Client: The target is a DUF4440 domain-containing protein from Microbacterium. The site mixes exposed tryptophans with charged and polar side chains, so how does a binder cover the greasy rings while satisfying their neighbours?

The target sequence: MTPADLIERHVEAVLARIRADAQLSDDVFEGDVTGDPERYVNVWHDTGFFEPRSILGEHQDVDITFTIHSVGDNRWQATWVDGRVLAALNDVVLEVPGRRCWKLQPAGSQPVQKDDDVQPVKFFAVRRFVLHSTPKETP

The starting design, a 93-residue minibinder: MPGLSPREREAVRRIARGLERNGGRELSVEKAVLFLAALDAADDDEAKRRASRALGRSIEEVERLYRRLVAIVVSMDAPPFNEIDRIAEEALR

Modelled complex:
């Protein structure tokens, strides 16, 4: 499994967790927003920070940072979307096959700001989580 | 509320009732004024300045109300944003 394939497995778990909220389920995107949704969540992620486990060069511990944009047509709608994202992800242990995932850790946030470079005008909040993931090993 | 038109005052009352249904308290009118004043503000600082002006209160007082309103908003199950937006637009006509 490539490092990119491993990262993608974790991204899919984050997306699935947010999509479990029925009020958001069809409006959660990975980087590229499609359609013209009134309110939505857009998930960005880095390429992962990998730590070696042995001098043989095979490395499987990873930290992944997710940056989540919560978007709406006014300040309060963006605030509401952000609150549901927090409820979906805070203190959650993701289920990823073959992995031991640790509780998602908050890694900062930015308050709601207006984006008047688009039409119609949107409002967005930013929230970050770090995911620590290690190989699941037999006792 | 000083400086509010009759339509704006009616909008505040309707918004206050909506917020009360979602866990509001005796401060629902103040929170509704804050909600309306901050609706289209560019950032938190502008939201608080608009609210301070609308309520006739210091920024420090507004910060506490702002945090309480955020807590109410995030706790809503089915927020009536479309209805509240319509009420606000009618009031500002």
């Amino acid at each position: 499994m490539t490092p990119a394939d491993l990262i993608e497995r974790h991204v899919e778990a984050v997306l699935a967790r947010i999509r479990a909220d029925a009020q958001l389920s069809d409006d959660v995107f990975e980087g590229d927003v499609t359609g013209d949704p009134e309110r939505y969540v857009n998930v960005w992620h880095d390429t992962g920070f990998f730590e070696p486990r042995s001098i043989l060069g095979e490395h499987q511990d990873v930290d992944i940072t997710f940056t989540i944009h919560s978007v709406g047509d006014n300040r309060w709608q963006a605030t509401w979307v952000d609150g549901r994202v927090l409820a979906a992800l805070n203190d959650v242990v993701l289920e990823v096959p073959g992995r031991r995932c640790w509780k998602l850790q908050p890694a900062g946030s930015q308050p709601v700001q207006k984006d008047d470079d688009v039409q119609p005008v949107k409002f967005f909040a930013v929230r970050r989580f770090v995911l620590h993931s290690t190989p699941k090993e037999t006792p | 509320m000083p400086g509010l038109s009759p339509r704006e005052r009616e909008a505040v009352r309707r918004i206050a009732r909506g917020l009360e249904r979602n866990g509001g308290r005796e401060l629902s009118v103040e929170k509704a004024v804050l909600f309306l004043a901050a609706l289209d503000a560019a950032d938190d600082d502008e939201a608080k300045r608009r609210a301070s002006r609308a309520l006739g209160r210091s920024i420090e007082e507004v910060e506490r109300l702002y945090r309480r309103l955020v807590a109410i908003v995030v706790s809503m199950d089915a927020p009536p944003f479309n209805e509240i937006d319509r009420i606000a637009e009618e009031a500002l006509r």

Consultant: Every structure and outcome here comes from prediction, not measurement. At the start, the binder's Phe35, Ala38, Tyr66, Leu69, Val73 and Phe81 surround the target's Trp76, with Val73, Pro79 and Phe81 against its Trp80. The binder's Asp40 and Asp44 form salt bridges to the target's Lys114 and Arg75, respectively.

Client: What happens in the first round, with M76W and P79M?

Consultant: The pair ranks far lower than the start. The binder's Met76 backbone hydrogen-bonded to the target's Trp80, and Pro79 lay against that ring. The variant has no reliable placement, so I can't tell whether added bulk or the loss of proline's rigidity matters more.

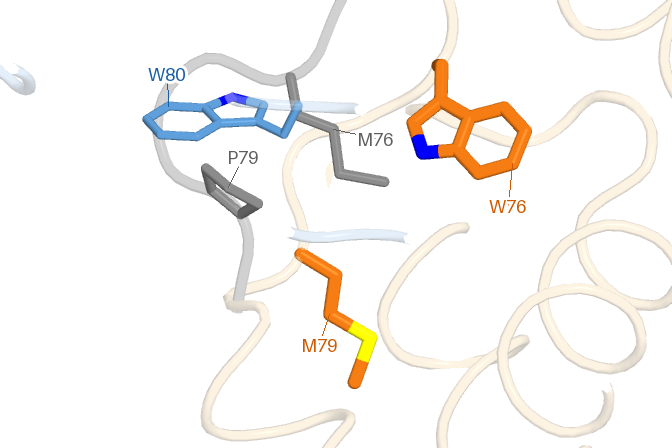
M76W and P79M by the target's Trp80, overlaid on the earlier pose, with old side chains gray, new ones orange and target residues blue. Dashes in these pictures mark polar contacts in a single prediction; the text follows the consensus of the predictions, so the two can differ.

Client: And D40E with L69K?

Consultant: Far lower too, with no dependable pose. Glutamate keeps the charge that paired with the target's Lys114, whereas lysine puts a charge where leucine covered its Trp76. That makes L69K the likelier cause, though it isn't isolated.

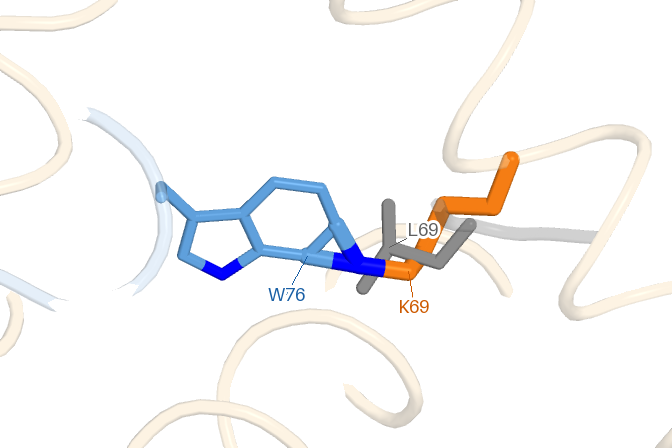
L69K beside the target's Trp76.

Client: How do A38W and V70W fare?

Consultant: They rank far lower. Binder residue 38 trades the target's Trp76 for Arg75, while residue 70, formerly just grazing the target, settles against Thr79. The binder's Ala42 loses its backbone hydrogen bond to Lys114 and Ala47 leaves Arg75, suggesting that the big rings push their surroundings apart.

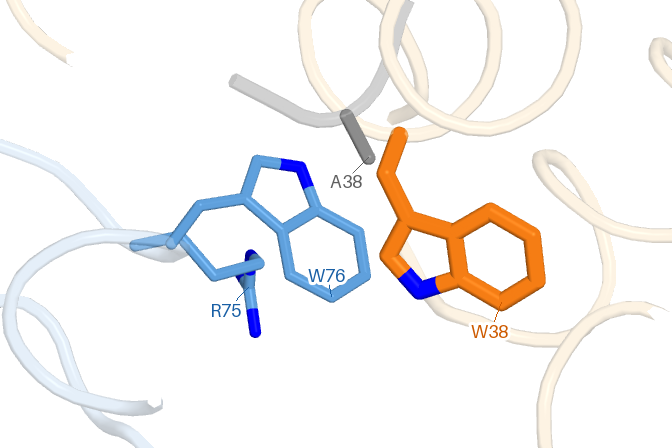
A38W with the target's Arg75 and Trp76.

Client: What about L69E and V73A?

Consultant: That variant ranks far lower and finds no trustworthy pose. Both original side chains covered the target's Trp76, and valine also reached Trp80. Charging one and shortening the other probably strips away nonpolar cover.

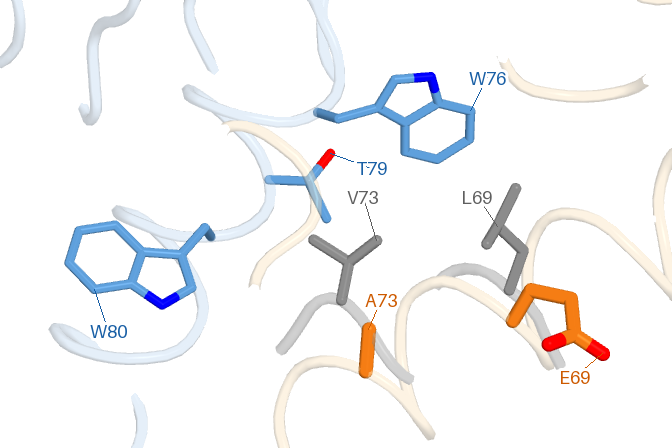
V73A and L69E overlaid on the earlier pose, by the target's Trp76, Thr79 and Trp80.

Client: L69Y together with D85S?

Consultant: The ranking is far lower, and the placement uncertain. Tyrosine may be too large for leucine's place against the target's Trp76, and serine may not reach Asn74, which aspartate hydrogen-bonded to. Either could be responsible.

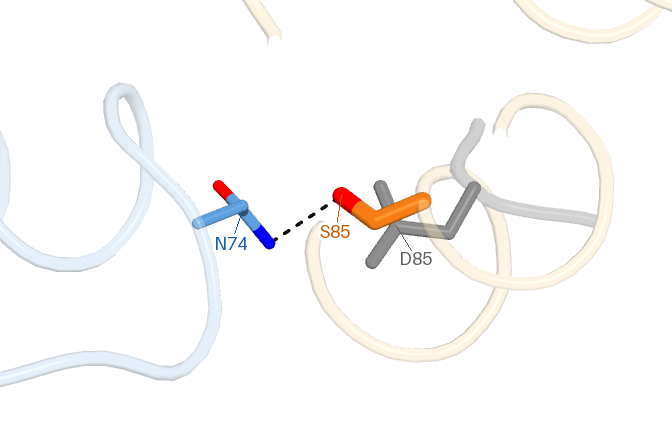
D85S near the target's Asn74.

Client: What do A41G and A42L do?

Consultant: They rank far lower, again without a credible pose. These loop alanines made backbone hydrogen bonds, Ala41 to the target's Arg75 and Ala42 to its Lys114. Glycine could loosen the loop, or leucine could crowd it.

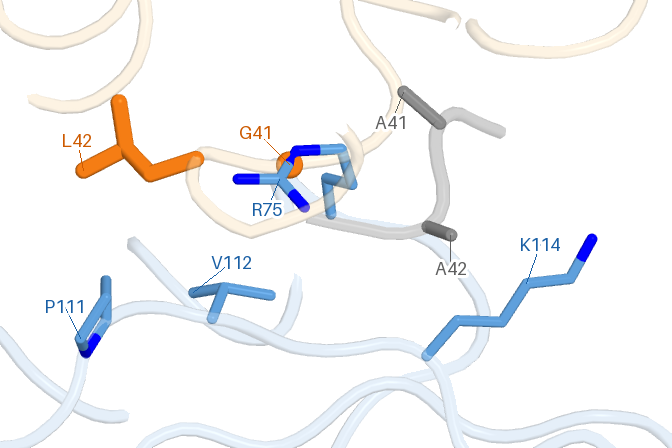
A42L and A41G overlaid on the earlier pose, with the target's Arg75, Pro111, Val112 and Lys114.

Client: And A41N alone?

Consultant: Also far lower. The hydrogen bond to the target's Arg75 dwindles to a glancing touch, and the binder's Leu39 and Ala42 lose their backbone bonds to Arg75 and Lys114. The larger, polar side chain seems to unseat the whole stretch.

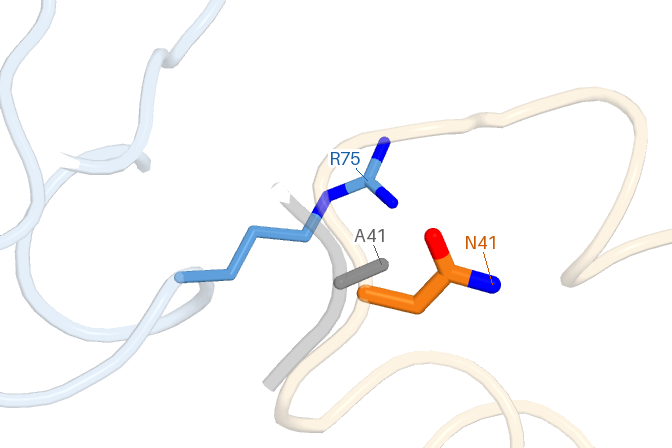
A41N beside the target's Arg75.

Client: Where does L39Y land?

Consultant: It ranks higher and becomes the running best. Leucine rested on the target's Asn74 and bonded backbone to backbone with Arg75. Tyrosine keeps both, adds a hydrogen bond to Asn74 and reaches Trp76. A ring with a polar tip plausibly suits this boundary between polar and greasy surface. Elsewhere, the binder's Asn82 and Asp85 gain hydrogen bonds to the target's Arg39 and Gln77, although Asp40 loses its salt bridge.

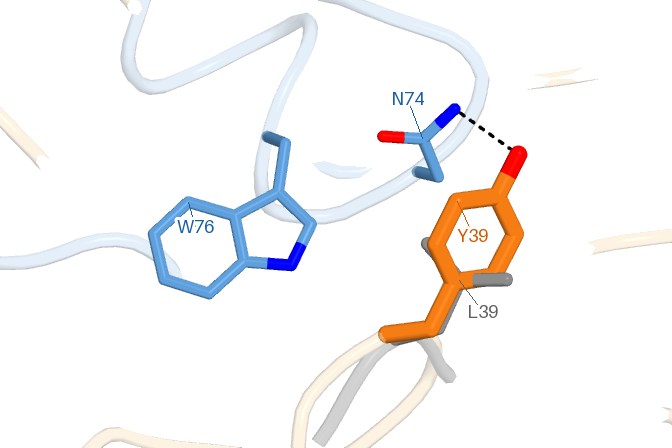
L39Y with the target's Asn74 and Trp76.

Client: Building on that, what about A42G?

Consultant: It ranks about level, so the running best stays. Glycine gives up alanine's packing against the target's Lys114 but keeps the backbone hydrogen bond, so the methyl group looks dispensable.

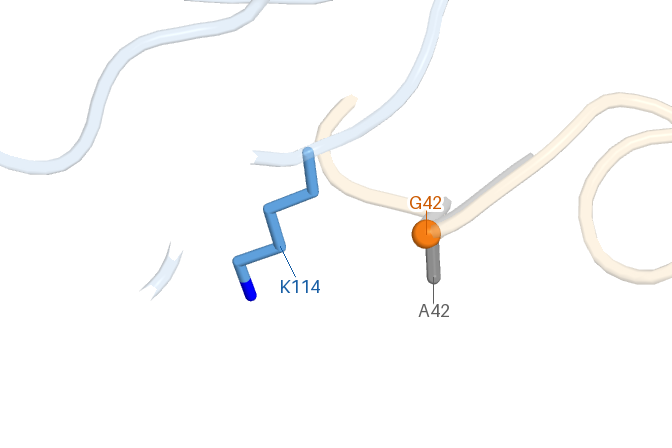
A42G beside the target's Lys114.

Client: A42S with M76I?

Consultant: The rank hardly moves, and neither is kept. Serine, like glycine, retains only the backbone bond to the target's Lys114, and isoleucine preserves the one to Trp80. Some contacts shift elsewhere, but these main-chain bonds evidently tolerate more than one side chain.

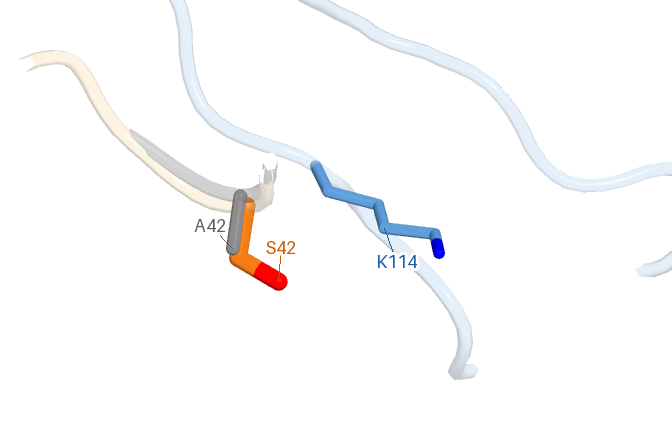
A42S beside the target's Lys114.

Client: How does F35I compare?

Consultant: It ranks lower. Isoleucine keeps phenylalanine's packing and backbone bond with the target's Trp76, but the binder's Tyr39 loses its hydrogen bonds to Asn74 and Arg75 and its contact with Trp76. The phenyl ring may help position that tyrosine.

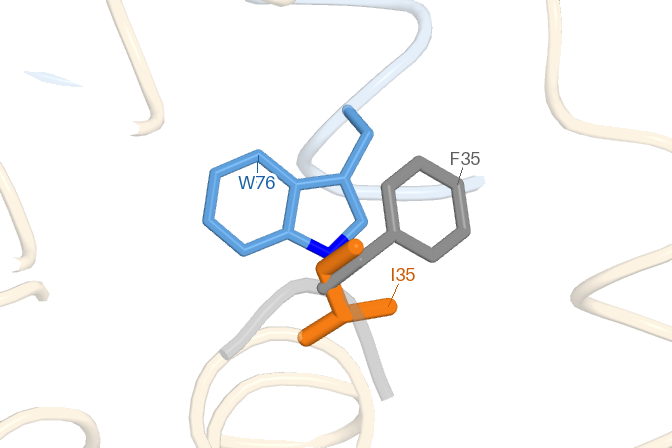
F35I against the target's Trp76.

Client: And A38V?

Consultant: That ranks far lower. Alanine only brushed the target's Arg75 and Trp76 in the running best. Valine presses on Trp76, but the binder's Tyr39 leaves that ring and Ala47 leaves Arg75, while Asp85 approaches the target's like-charged Asp73. I infer there is little room beyond a methyl group.

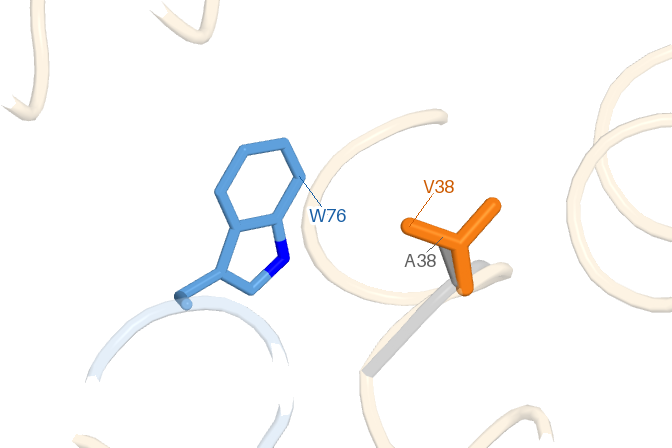
A38V against the target's Trp76.

Client: What does L69R give?

Consultant: A far lower rank, with no convincing pose. This substitution stands alone, so it shows that replacing the leucine against the target's Trp76 can be enough to upset the prediction. With lysine, glutamate and tyrosine also appearing in poorly ranked variants, the spot seems to need a compact, nonpolar side chain.

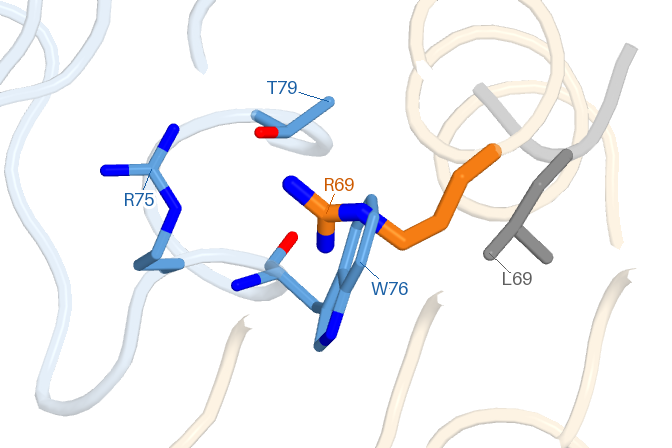
L69R overlaid on the earlier pose, with the target's Arg75, Trp76 and Thr79.

Client: What about N82D?

Consultant: It ranks much the same and isn't carried forward. Asparagine's hydrogen bond to the target's Arg39 goes, and aspartate sits near the like-charged Glu38. That sounds costly, but a new backbone bond from the binder's Met76 to the target's Arg84 may compensate.

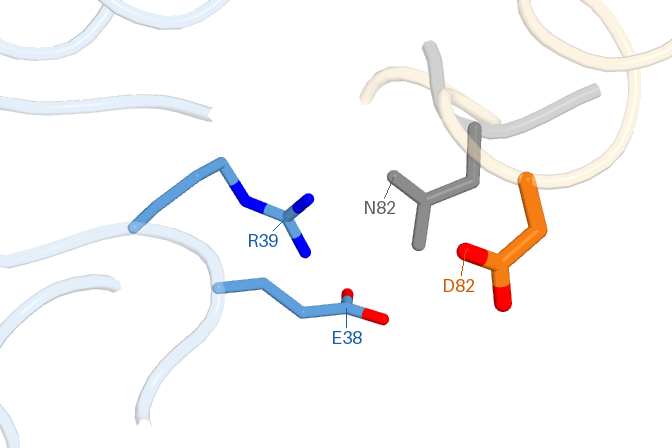
N82D near the target's Glu38 and Arg39.

Client: F35H and F81Y?

Consultant: Together they rank far lower, and the binder shifts. Histidine still touches the target's Trp76 but loses the backbone bond. Residue 81 abandons Trp76, Gln77 and Trp80 for a backbone bond to Asn74, and the binder's Tyr39 comes away from Asn74 and Arg75. More polar rings may fit poorly here, though their effects can't be separated.

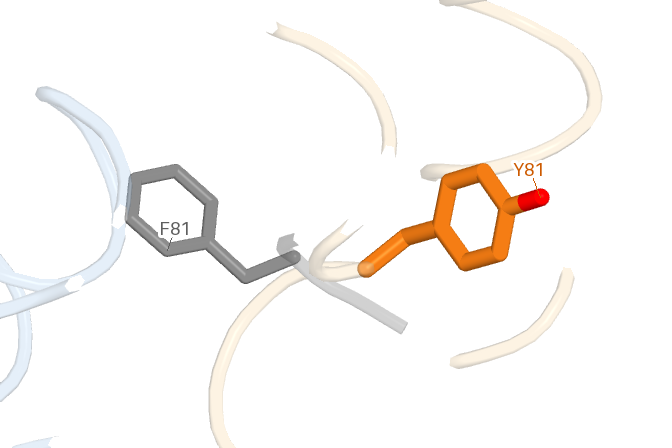
F81Y with the old binder overlaid on the new pose, and no target residue near enough to draw.

Client: How about Y39S with F81I?

Consultant: This pair ranks lower. Serine keeps the backbone bond to the target's Arg75 but loses tyrosine's contacts with Asn74 and Trp76. Isoleucine only skims Asn74 and Gln77, where phenylalanine covered Gln77 and both tryptophans. The binder's Asp40 regains its salt bridge, apparently not enough to offset the missing rings.

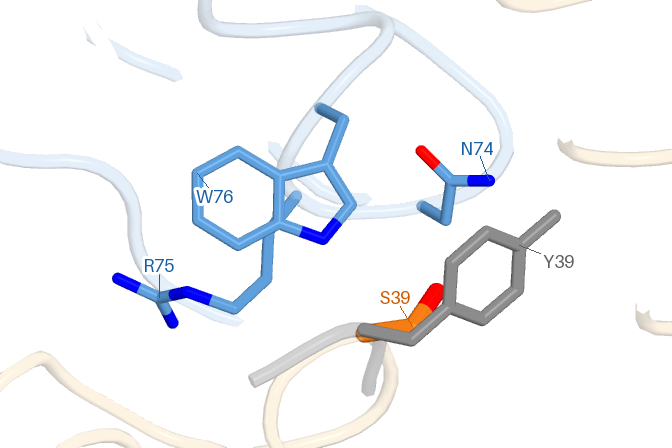
Y39S with the target's Asn74, Arg75 and Trp76.

Client: And D40S with E89R?

Consultant: They rank higher, and both join the running best. The binder's Asp40 had little contact left, and serine likewise just brushes the target's Lys114 and Phe123. Glu89 merely grazed the target's Asn74, whereas arginine forms a salt bridge with its Glu38. The binder's Ala78 also gains contact with the target's Gln23. The charge reversal is an appealing explanation, but neither substitution appears alone.

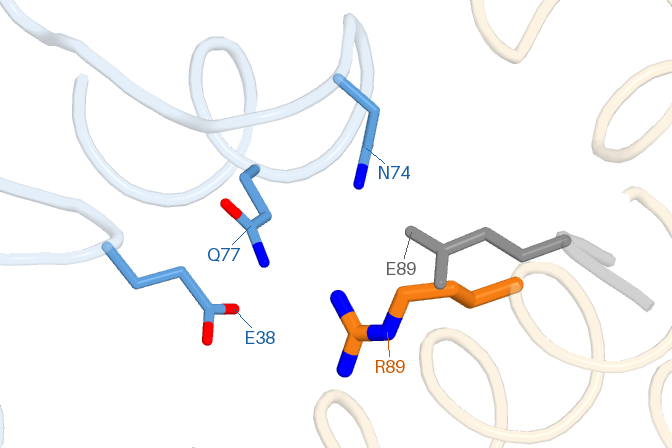
E89R with the target's Glu38, Asn74 and Gln77.

Client: What comes of A38I and R89Y?

Consultant: They rank far lower. Tyrosine forfeits the salt bridge to the target's Glu38 and finds no stable partner. Isoleucine keeps alanine's contact with Trp76 and adds a backbone bond to Arg75, but the binder's Tyr39 and Ala47 lose their hold on that arginine. This resembles the apparent crowding from valine, though both substitutions may contribute.

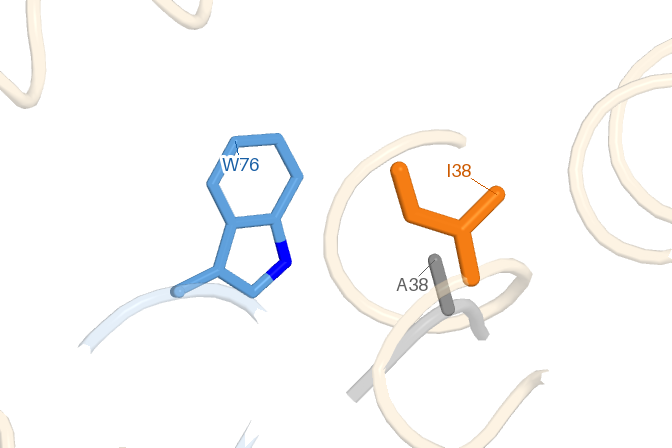
A38I against the target's Trp76.

Client: So which design is best overall?

Consultant: The one carrying L39Y, D40S and E89R. It ranks far higher than the start, with a confidently predicted interface.

Its sequence: MPGLSPREREAVRRIARGLERNGGRELSVEKAVLFLAAYSAADDDEAKRRASRALGRSIEEVERLYRRLVAIVVSMDAPPFNEIDRIAREALR

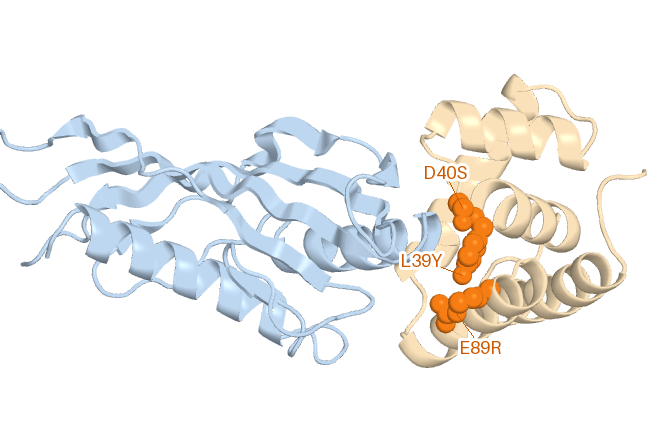
The final complex, with the target pale blue, the binder pale orange and side chains that differ from the start as orange spheres.

Client: What does this target want from a binder?

Consultant: The predictions favor close nonpolar cover over the target's Trp76 and Trp80, supplied by phenylalanines at binder positions 35 and 81, leucine at 69 and valine at 73. Tyrosine at 39 links that patch to the target's Asn74. Alanine is favored at 38 and 41, while 42 accepts alanine, glycine or serine, apparently preserving the backbone bonds to the target's Arg75 and Lys114.

Around the edge, the best design pairs its Asp44 with the target's Arg75 and its Arg89 with Glu38, and does without the salt bridge from position 40. The predictions argue against extra bulk at 38 or 41, charge at 69, and replacing the aromatic side chains around the tryptophans with smaller or more polar ones.